User: Which surface of the target does this nanobody cover? The target is a Nif11 domain-containing protein from Nostocales.

Target: MQRKFFISVEKKKELFHTELIKCGVNYQKAAQVAQILALEKPDELLTEKEIELTKEVCQEWLTHHKRLTSIFRDY

Starting nanobody: QVQLQESGGGLVQPGGSLRLSCAASGFTISNYWMSWVRQAPGEGREWVSDINDRFGVAFYADSVKGRFTIARDNVKNTLYLLMDSLKSDDTAVYYCARSLGVNEDLGTIEYHWGQGTQVTVSS

Folding the sequences together gives this model.
Amino acid sequence: MQRKFFISVEKKKELFHTELIKCGVNYQKAAQVAQILALEKPDELLTEKEIELTKEVCQEWLTHHKRLTSIFRDY
Amino acid sequence: QVQLQESGGGLVQPGGSLRLSCAASGFTISNYWMSWVRQAPGEGREWVSDINDRFGVAFYADSVKGRFTIARDNVKNTLYLLMDSLKSDDTAVYYCARSLGVNEDLGTIEYHWGQGTQVTVSS
């Protein structure tokens, strides 16, 4: 049985932005990527620049946190 | 058909640890944003943690940062929540959730979720 639940996009954007800044991501880049992540946009809805920016920022995050996720590899 | 089956909950003392599991079937978890949410008695649902679909980037609510770790095993198609330093305030039913995407008109994210697993932190 599927159940639905709703969470505020704006709340998640704020959380993502804060976490990215803590990792040393540039303030403006963090804001752009936090918006992209909070909206959960697939690559088809993003420009090439947005895709590249998201990859760059997420890789910066992964570099800072690789010890936290290394037990359960994503790739 | 999509199914999410949570397990690993139980009764634990303050300061204790638990590992929750969510076995997913009918879809590949690495293709979706996956989440843990919780609901304490008499309260609304509280978002706990997300893991990004493509990169595995993880995010946490302030209330659990430094104590909880979301992780996934793409071979077993299973999502985990590792909970350390548990407190009484962590007592809740924990739900594994798969994102359905954003409702732009409401500014909200829709989820499908499992039946939940009870975590009780009590001395």

Reply: It covers an extended stretch near the N terminus and the neighboring helices. Numbering each chain sequentially, CDR3 and the framework after it pair backbone to backbone with target R3, F5, I7 and V9. CDR2 lies against target F16, L37, C58 and W61, and forms salt bridges with target K12 and D43. All structures and binding outcomes here are computed, not measured.

User: Does R54Y/G101H push affinity up or down?

Reply: Down, by prediction, so the start remains the working design. Binder R54 forms a salt bridge with target D43, while G101 only grazes target E40. Losing the charge pair may hurt, but this candidate has no reliable pose, and neither replacement is isolated.

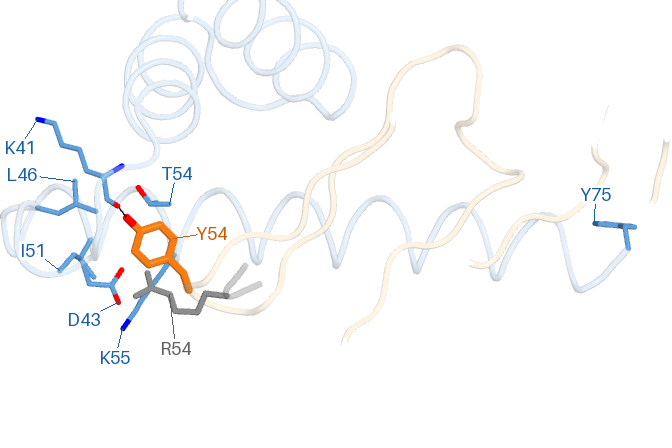
R54Y near target K41, D43 and K55, with the old side chain gray, the new one orange and target residues blue. Dashes in these pictures mark polar contacts in a single prediction; the description keeps to bonds found in a majority of the models.

User: Does the nanobody bind better with G107S?

Reply: No, predicted binding is about the same, and glycine stays. Either residue makes a backbone hydrogen bond with target V9, an interaction that needs no particular side chain.

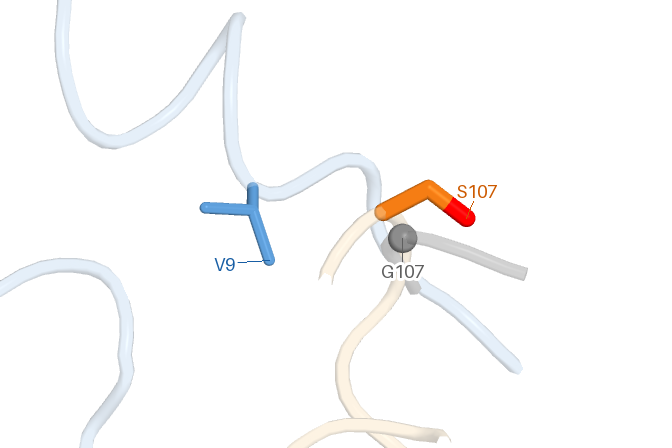
G107S beside target V9.

User: What does F55L/I109V do to binding?

Reply: It weakens predicted binding and is set aside. Binder F55 rests on target K55 and C58, and binder I109 on target V9 and K12. Smaller side chains may fill these spots less well, though there is no dependable pose to check.

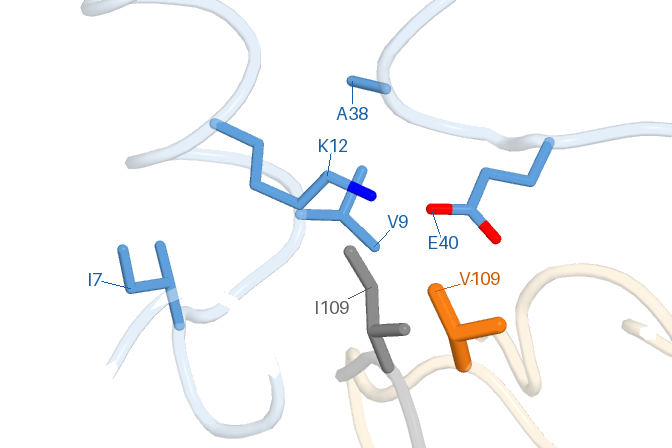
I109V among target I7, V9 and K12.

User: Which way does W33T move affinity?

Reply: Up, in the prediction, and this becomes the working design. Tryptophan in CDR1 touches target F16, L37 and E40. Threonine keeps only E40, while binder W47 gains contact with target K12. The bulky ring may keep its neighbors from settling against the target.

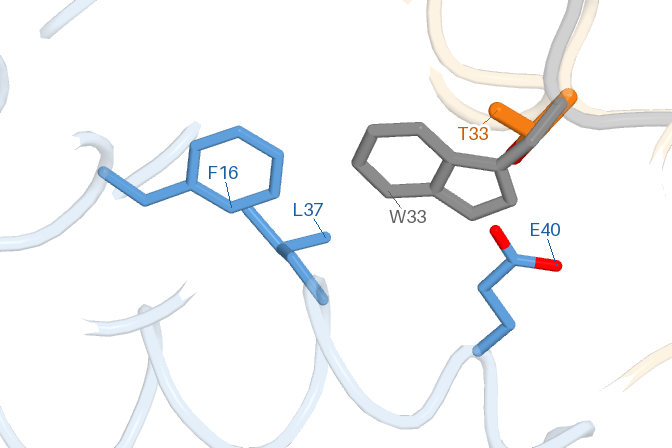
W33T facing target F16, L37 and E40.

User: Is binding better with R54F/L106V?

Reply: No, it is predicted to be worse, so neither is kept. Phenylalanine lies against a patch including target L37 and C58, but gives up arginine's salt bridge to target D43 and hydrogen bond to the target K41 backbone. Valine loses a marginal touch on target F6. The lost polar contacts seem the likelier cost.

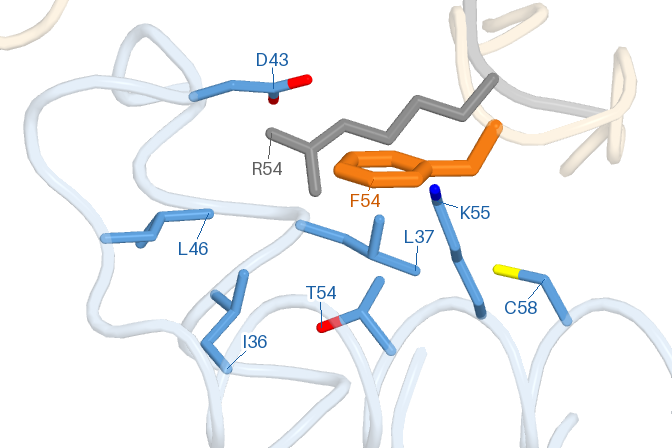
R54F among target L37, D43, T54 and C58.

User: What effect does R54K/F55Y have?

Reply: It strengthens predicted binding, and both join the working design. Lysine preserves the links to target D43 and K41 and adds packing against target L37. Tyrosine sits on target K55 and C58, as phenylalanine does. Added packing with the charge intact may explain the gain, though neither replacement can take sole credit.

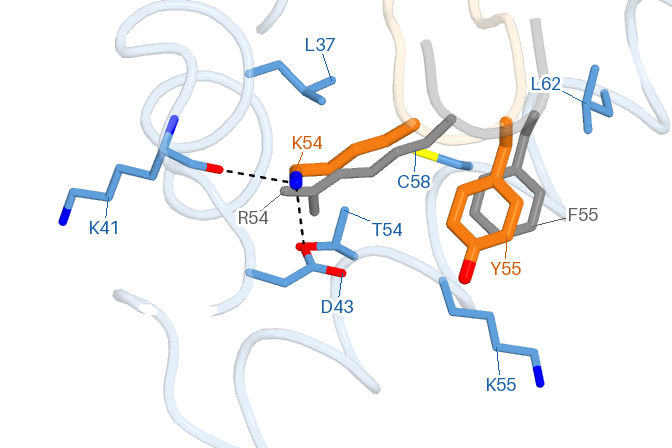
R54K/F55Y with target L37, K41, D43, K55 and C58.

User: Would you expect F59P/G101R to raise or lower affinity?

Reply: Lower it sharply, by prediction, so the pair is dropped. Binder F59 covers target F16, E19 and L37, and G101 is just within reach of target E40. No trustworthy pose emerges. Proline, which lacks a backbone NH, could distort the strand at the end of CDR2, but arginine may also contribute.

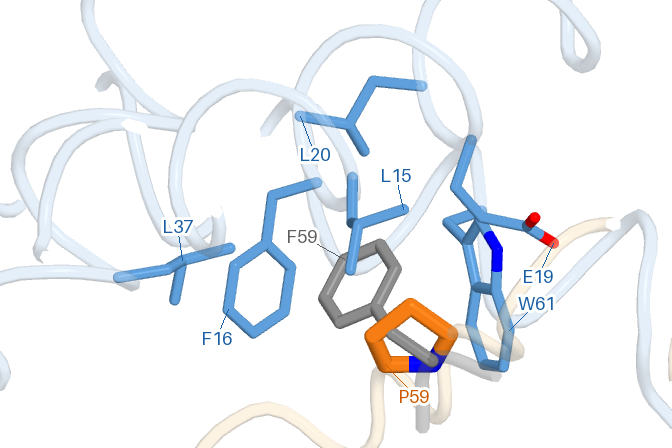
F59P near target F16, E19 and L37.

User: Does Y111Q/H112L improve binding?

Reply: No, modelled binding is worse, and the working design stands. Glutamine keeps contact with target I7 and gains a backbone bond to target F5, but loses tyrosine's hydrogen bond to target K12. Leucine meets target Q2, where histidine only brushes target R3. Binder T33 also loses target E40, and the gains apparently fail to compensate.

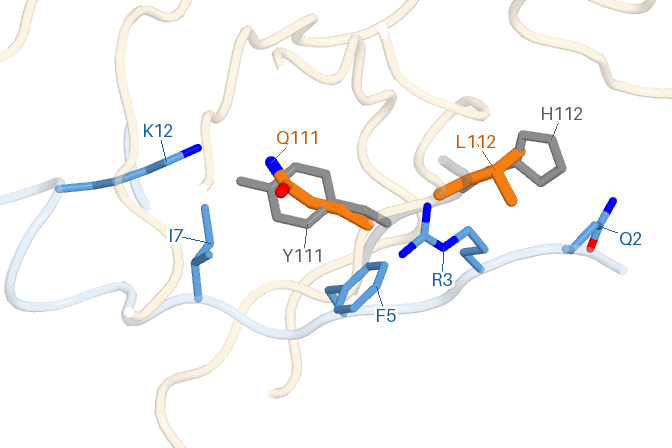
Y111Q/H112L alongside target Q2, F5, I7 and K12.

User: What does F59Y do to binding?

Reply: It greatly weakens predicted binding, so phenylalanine stays. The only addition is a hydroxyl on the ring that meets target F16, E19 and L37. That largely nonpolar spot may lack room or a hydrogen-bond partner for it, although no reliable pose confirms this.

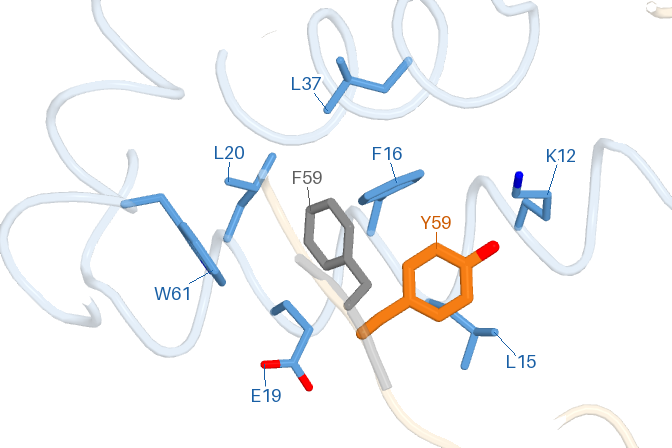
F59Y among target L15, F16, E19 and L37.

User: Is affinity higher or lower with Y55Q/E110Y?

Reply: Much lower, in the prediction, and neither is carried forward. Binder Y55 lies on target K55 and C58, and binder E110 on target F6. Removing the CDR2 ring plausibly costs packing, but the candidate cannot be placed with confidence, so the cause stays open.

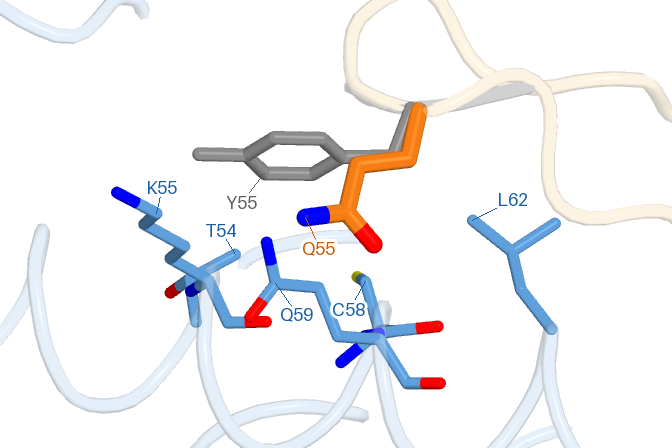
Y55Q, laid onto the earlier design's pose, near target K55, C58 and L62.

User: Does the nanobody bind better with E104Y/I109T?

Reply: No, about the same by prediction, so the working design is unchanged. The pose shifts, and threonine loses isoleucine's backbone bond to target I7 and most of its packing. Tyrosine keeps glutamate's contact with target L39 and adds a hydrogen bond to its backbone. These CDR3 effects may cancel.

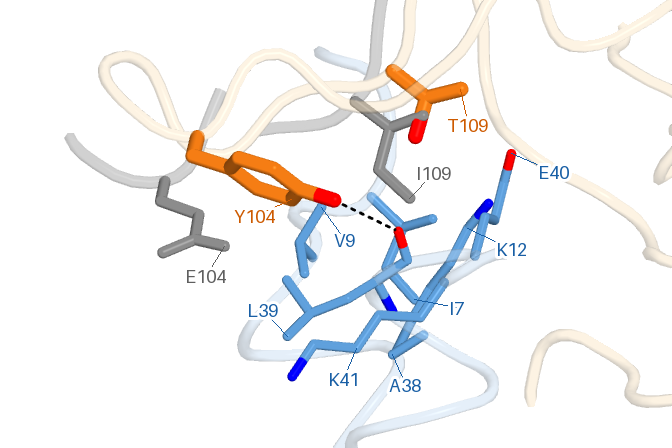
E104Y/I109T with target I7, V9, K12 and L39.

User: How does S99T/I109V affect binding?

Reply: It weakens computed binding greatly and is set aside. Threonine retains serine's hydrogen bond to target E40 and adds packing there. Valine holds the backbone bond to target I7 but no longer reaches target V9, and binder K54 loses target L37. These modest changes do not readily explain so large a drop.

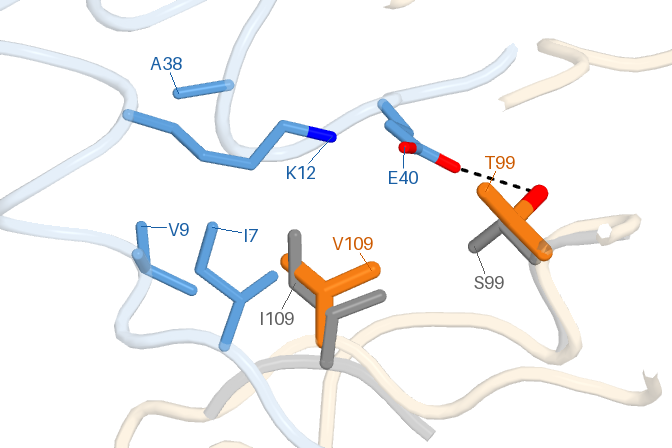
S99T/I109V near target I7, V9, K12 and E40.

User: What is your view of L106M/I109L: affinity up or down?

Reply: Down, as modelled, so both are left out. Methionine loses the contact binder L106 makes with target F6. Leucine at 109 keeps isoleucine's contacts and adds target E40. Either the lost packing or the altered branching could be responsible.

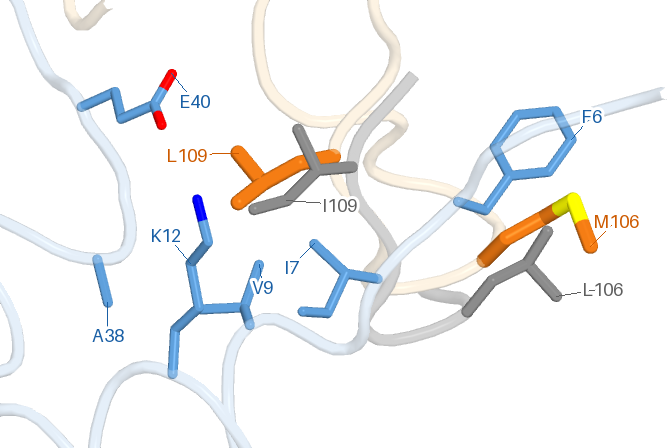
L106M/I109L beside target F6, I7, V9 and E40.

User: Is A58L/V102D a better binder?

Reply: No, it is predicted to be far worse and is not kept. Leucine extends alanine's contact with target W61 to L68 and I71, but aspartate loses valine's hold on target V9, L39 and E40. The pose moves, and binder K54 parts from target L37 and K41. A carboxylate probably suits neither nonpolar neighbors nor a glutamate, though leucine's bulk could also drive the shift.

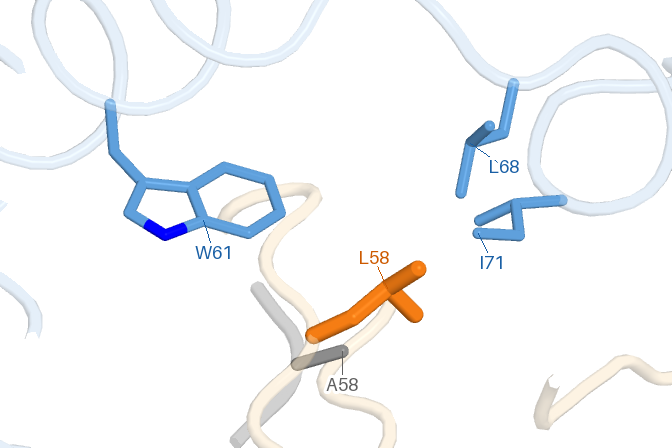
A58L against target W61, L68 and I71.

User: What does F59I/G101Y do to binding?

Reply: It greatly strengthens predicted binding and becomes the working design. Isoleucine meets target K12, L15 and F16, in place of phenylalanine's F16, E19 and L37. The pose shifts, and binder N52 settles against target F16 and L37, hydrogen bonding to the latter's backbone. This apparently outweighs losing the salt bridge from binder K65 to target E19. Y101 has no stable target contact, so isoleucine is the likelier cause, but an indirect effect through CDR3 remains possible.

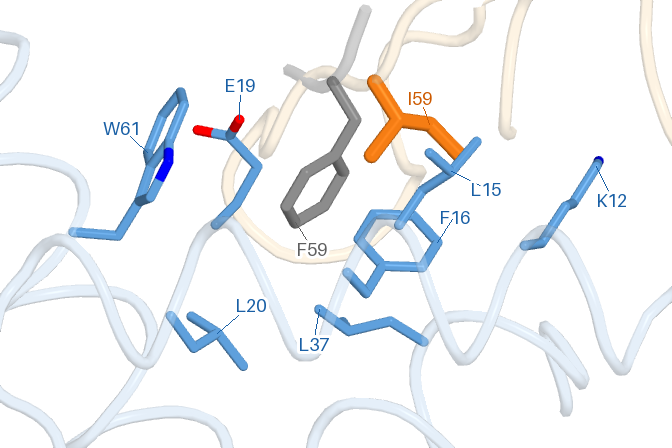
F59I among target K12, L15, F16 and L37.

User: Does T33V/I59F push affinity up or down?

Reply: Far down, by prediction, so neither is adopted. Binder T33 touches target E40, and binder I59 sits on target K12, L15 and F16. Valine removes a hydroxyl and phenylalanine brings back bulk. Either may upset the fit, but no convincing pose is available.

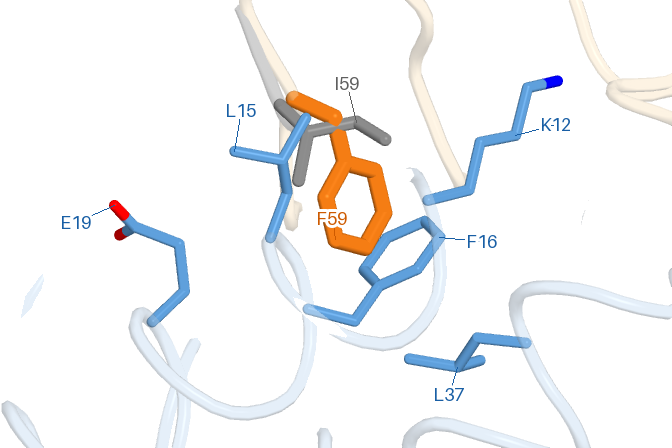
I59F, laid onto the earlier design's pose, near target K12, L15 and F16.

User: Does the nanobody bind better with T33W?

Reply: No, predicted binding is far worse, and threonine stays. Tryptophan reaches target F16 and L37 as well as E40, but the pose shifts and binder N52 loses its packing and hydrogen bond there. The ring seems to compete for the same surface, and the result agrees with W33T.

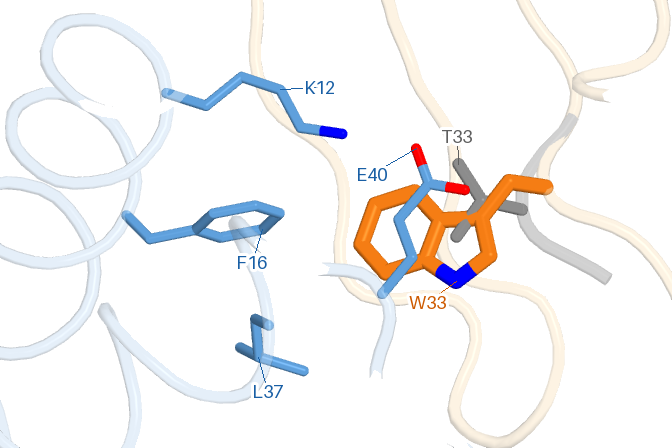
T33W facing target F16, L37 and E40.

User: Which candidate is best overall?

Reply: The one carrying W33T/R54K/F55Y/F59I/G101Y, which is predicted to bind far better than the start, with a confidently modelled interface.

Its sequence: QVQLQESGGGLVQPGGSLRLSCAASGFTISNYTMSWVRQAPGEGREWVSDINDKYGVAIYADSVKGRFTIARDNVKNTLYLLMDSLKSDDTAVYYCARSLYVNEDLGTIEYHWGQGTQVTVSS

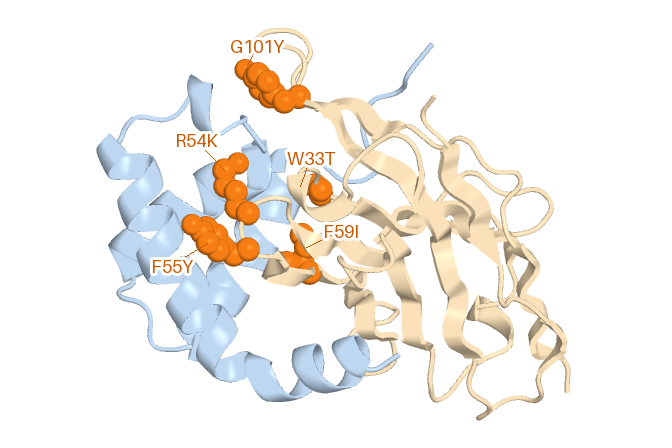
The whole final complex, with the target pale blue, the binder pale orange and side chains that differ from the start as orange spheres.

User: What does this target want from a binder?

Reply: The predictions favor compact side chains around target F16 and L37: threonine at binder 33 and isoleucine at 59, the latter introduced together with Y101. These appear to leave room for binder N52 to lie against the target. Nearby, they favor a positive residue at binder 54, able to hydrogen bond to the target K41 backbone, and an aromatic ring at 55 against target K55 and C58. Both preferences rest on paired replacements, and the salt bridge to target D43 is absent from the final model.

Unchanged positions also carry the modelled interface. Binder D50 pairs with target K12, binder V57 and A58 meet target W61, and framework W47 covers target F6, I7 and L15.

The predictions disfavor tryptophan at binder 33 and tyrosine at 59 most clearly. With less certainty about the cause, they also argue against proline at 59, aromatics at 54, aspartate at 102, and valine or leucine at 109. A side chain that touches more of this target does not necessarily improve predicted binding, so each is best judged along with what its neighbors gain or lose.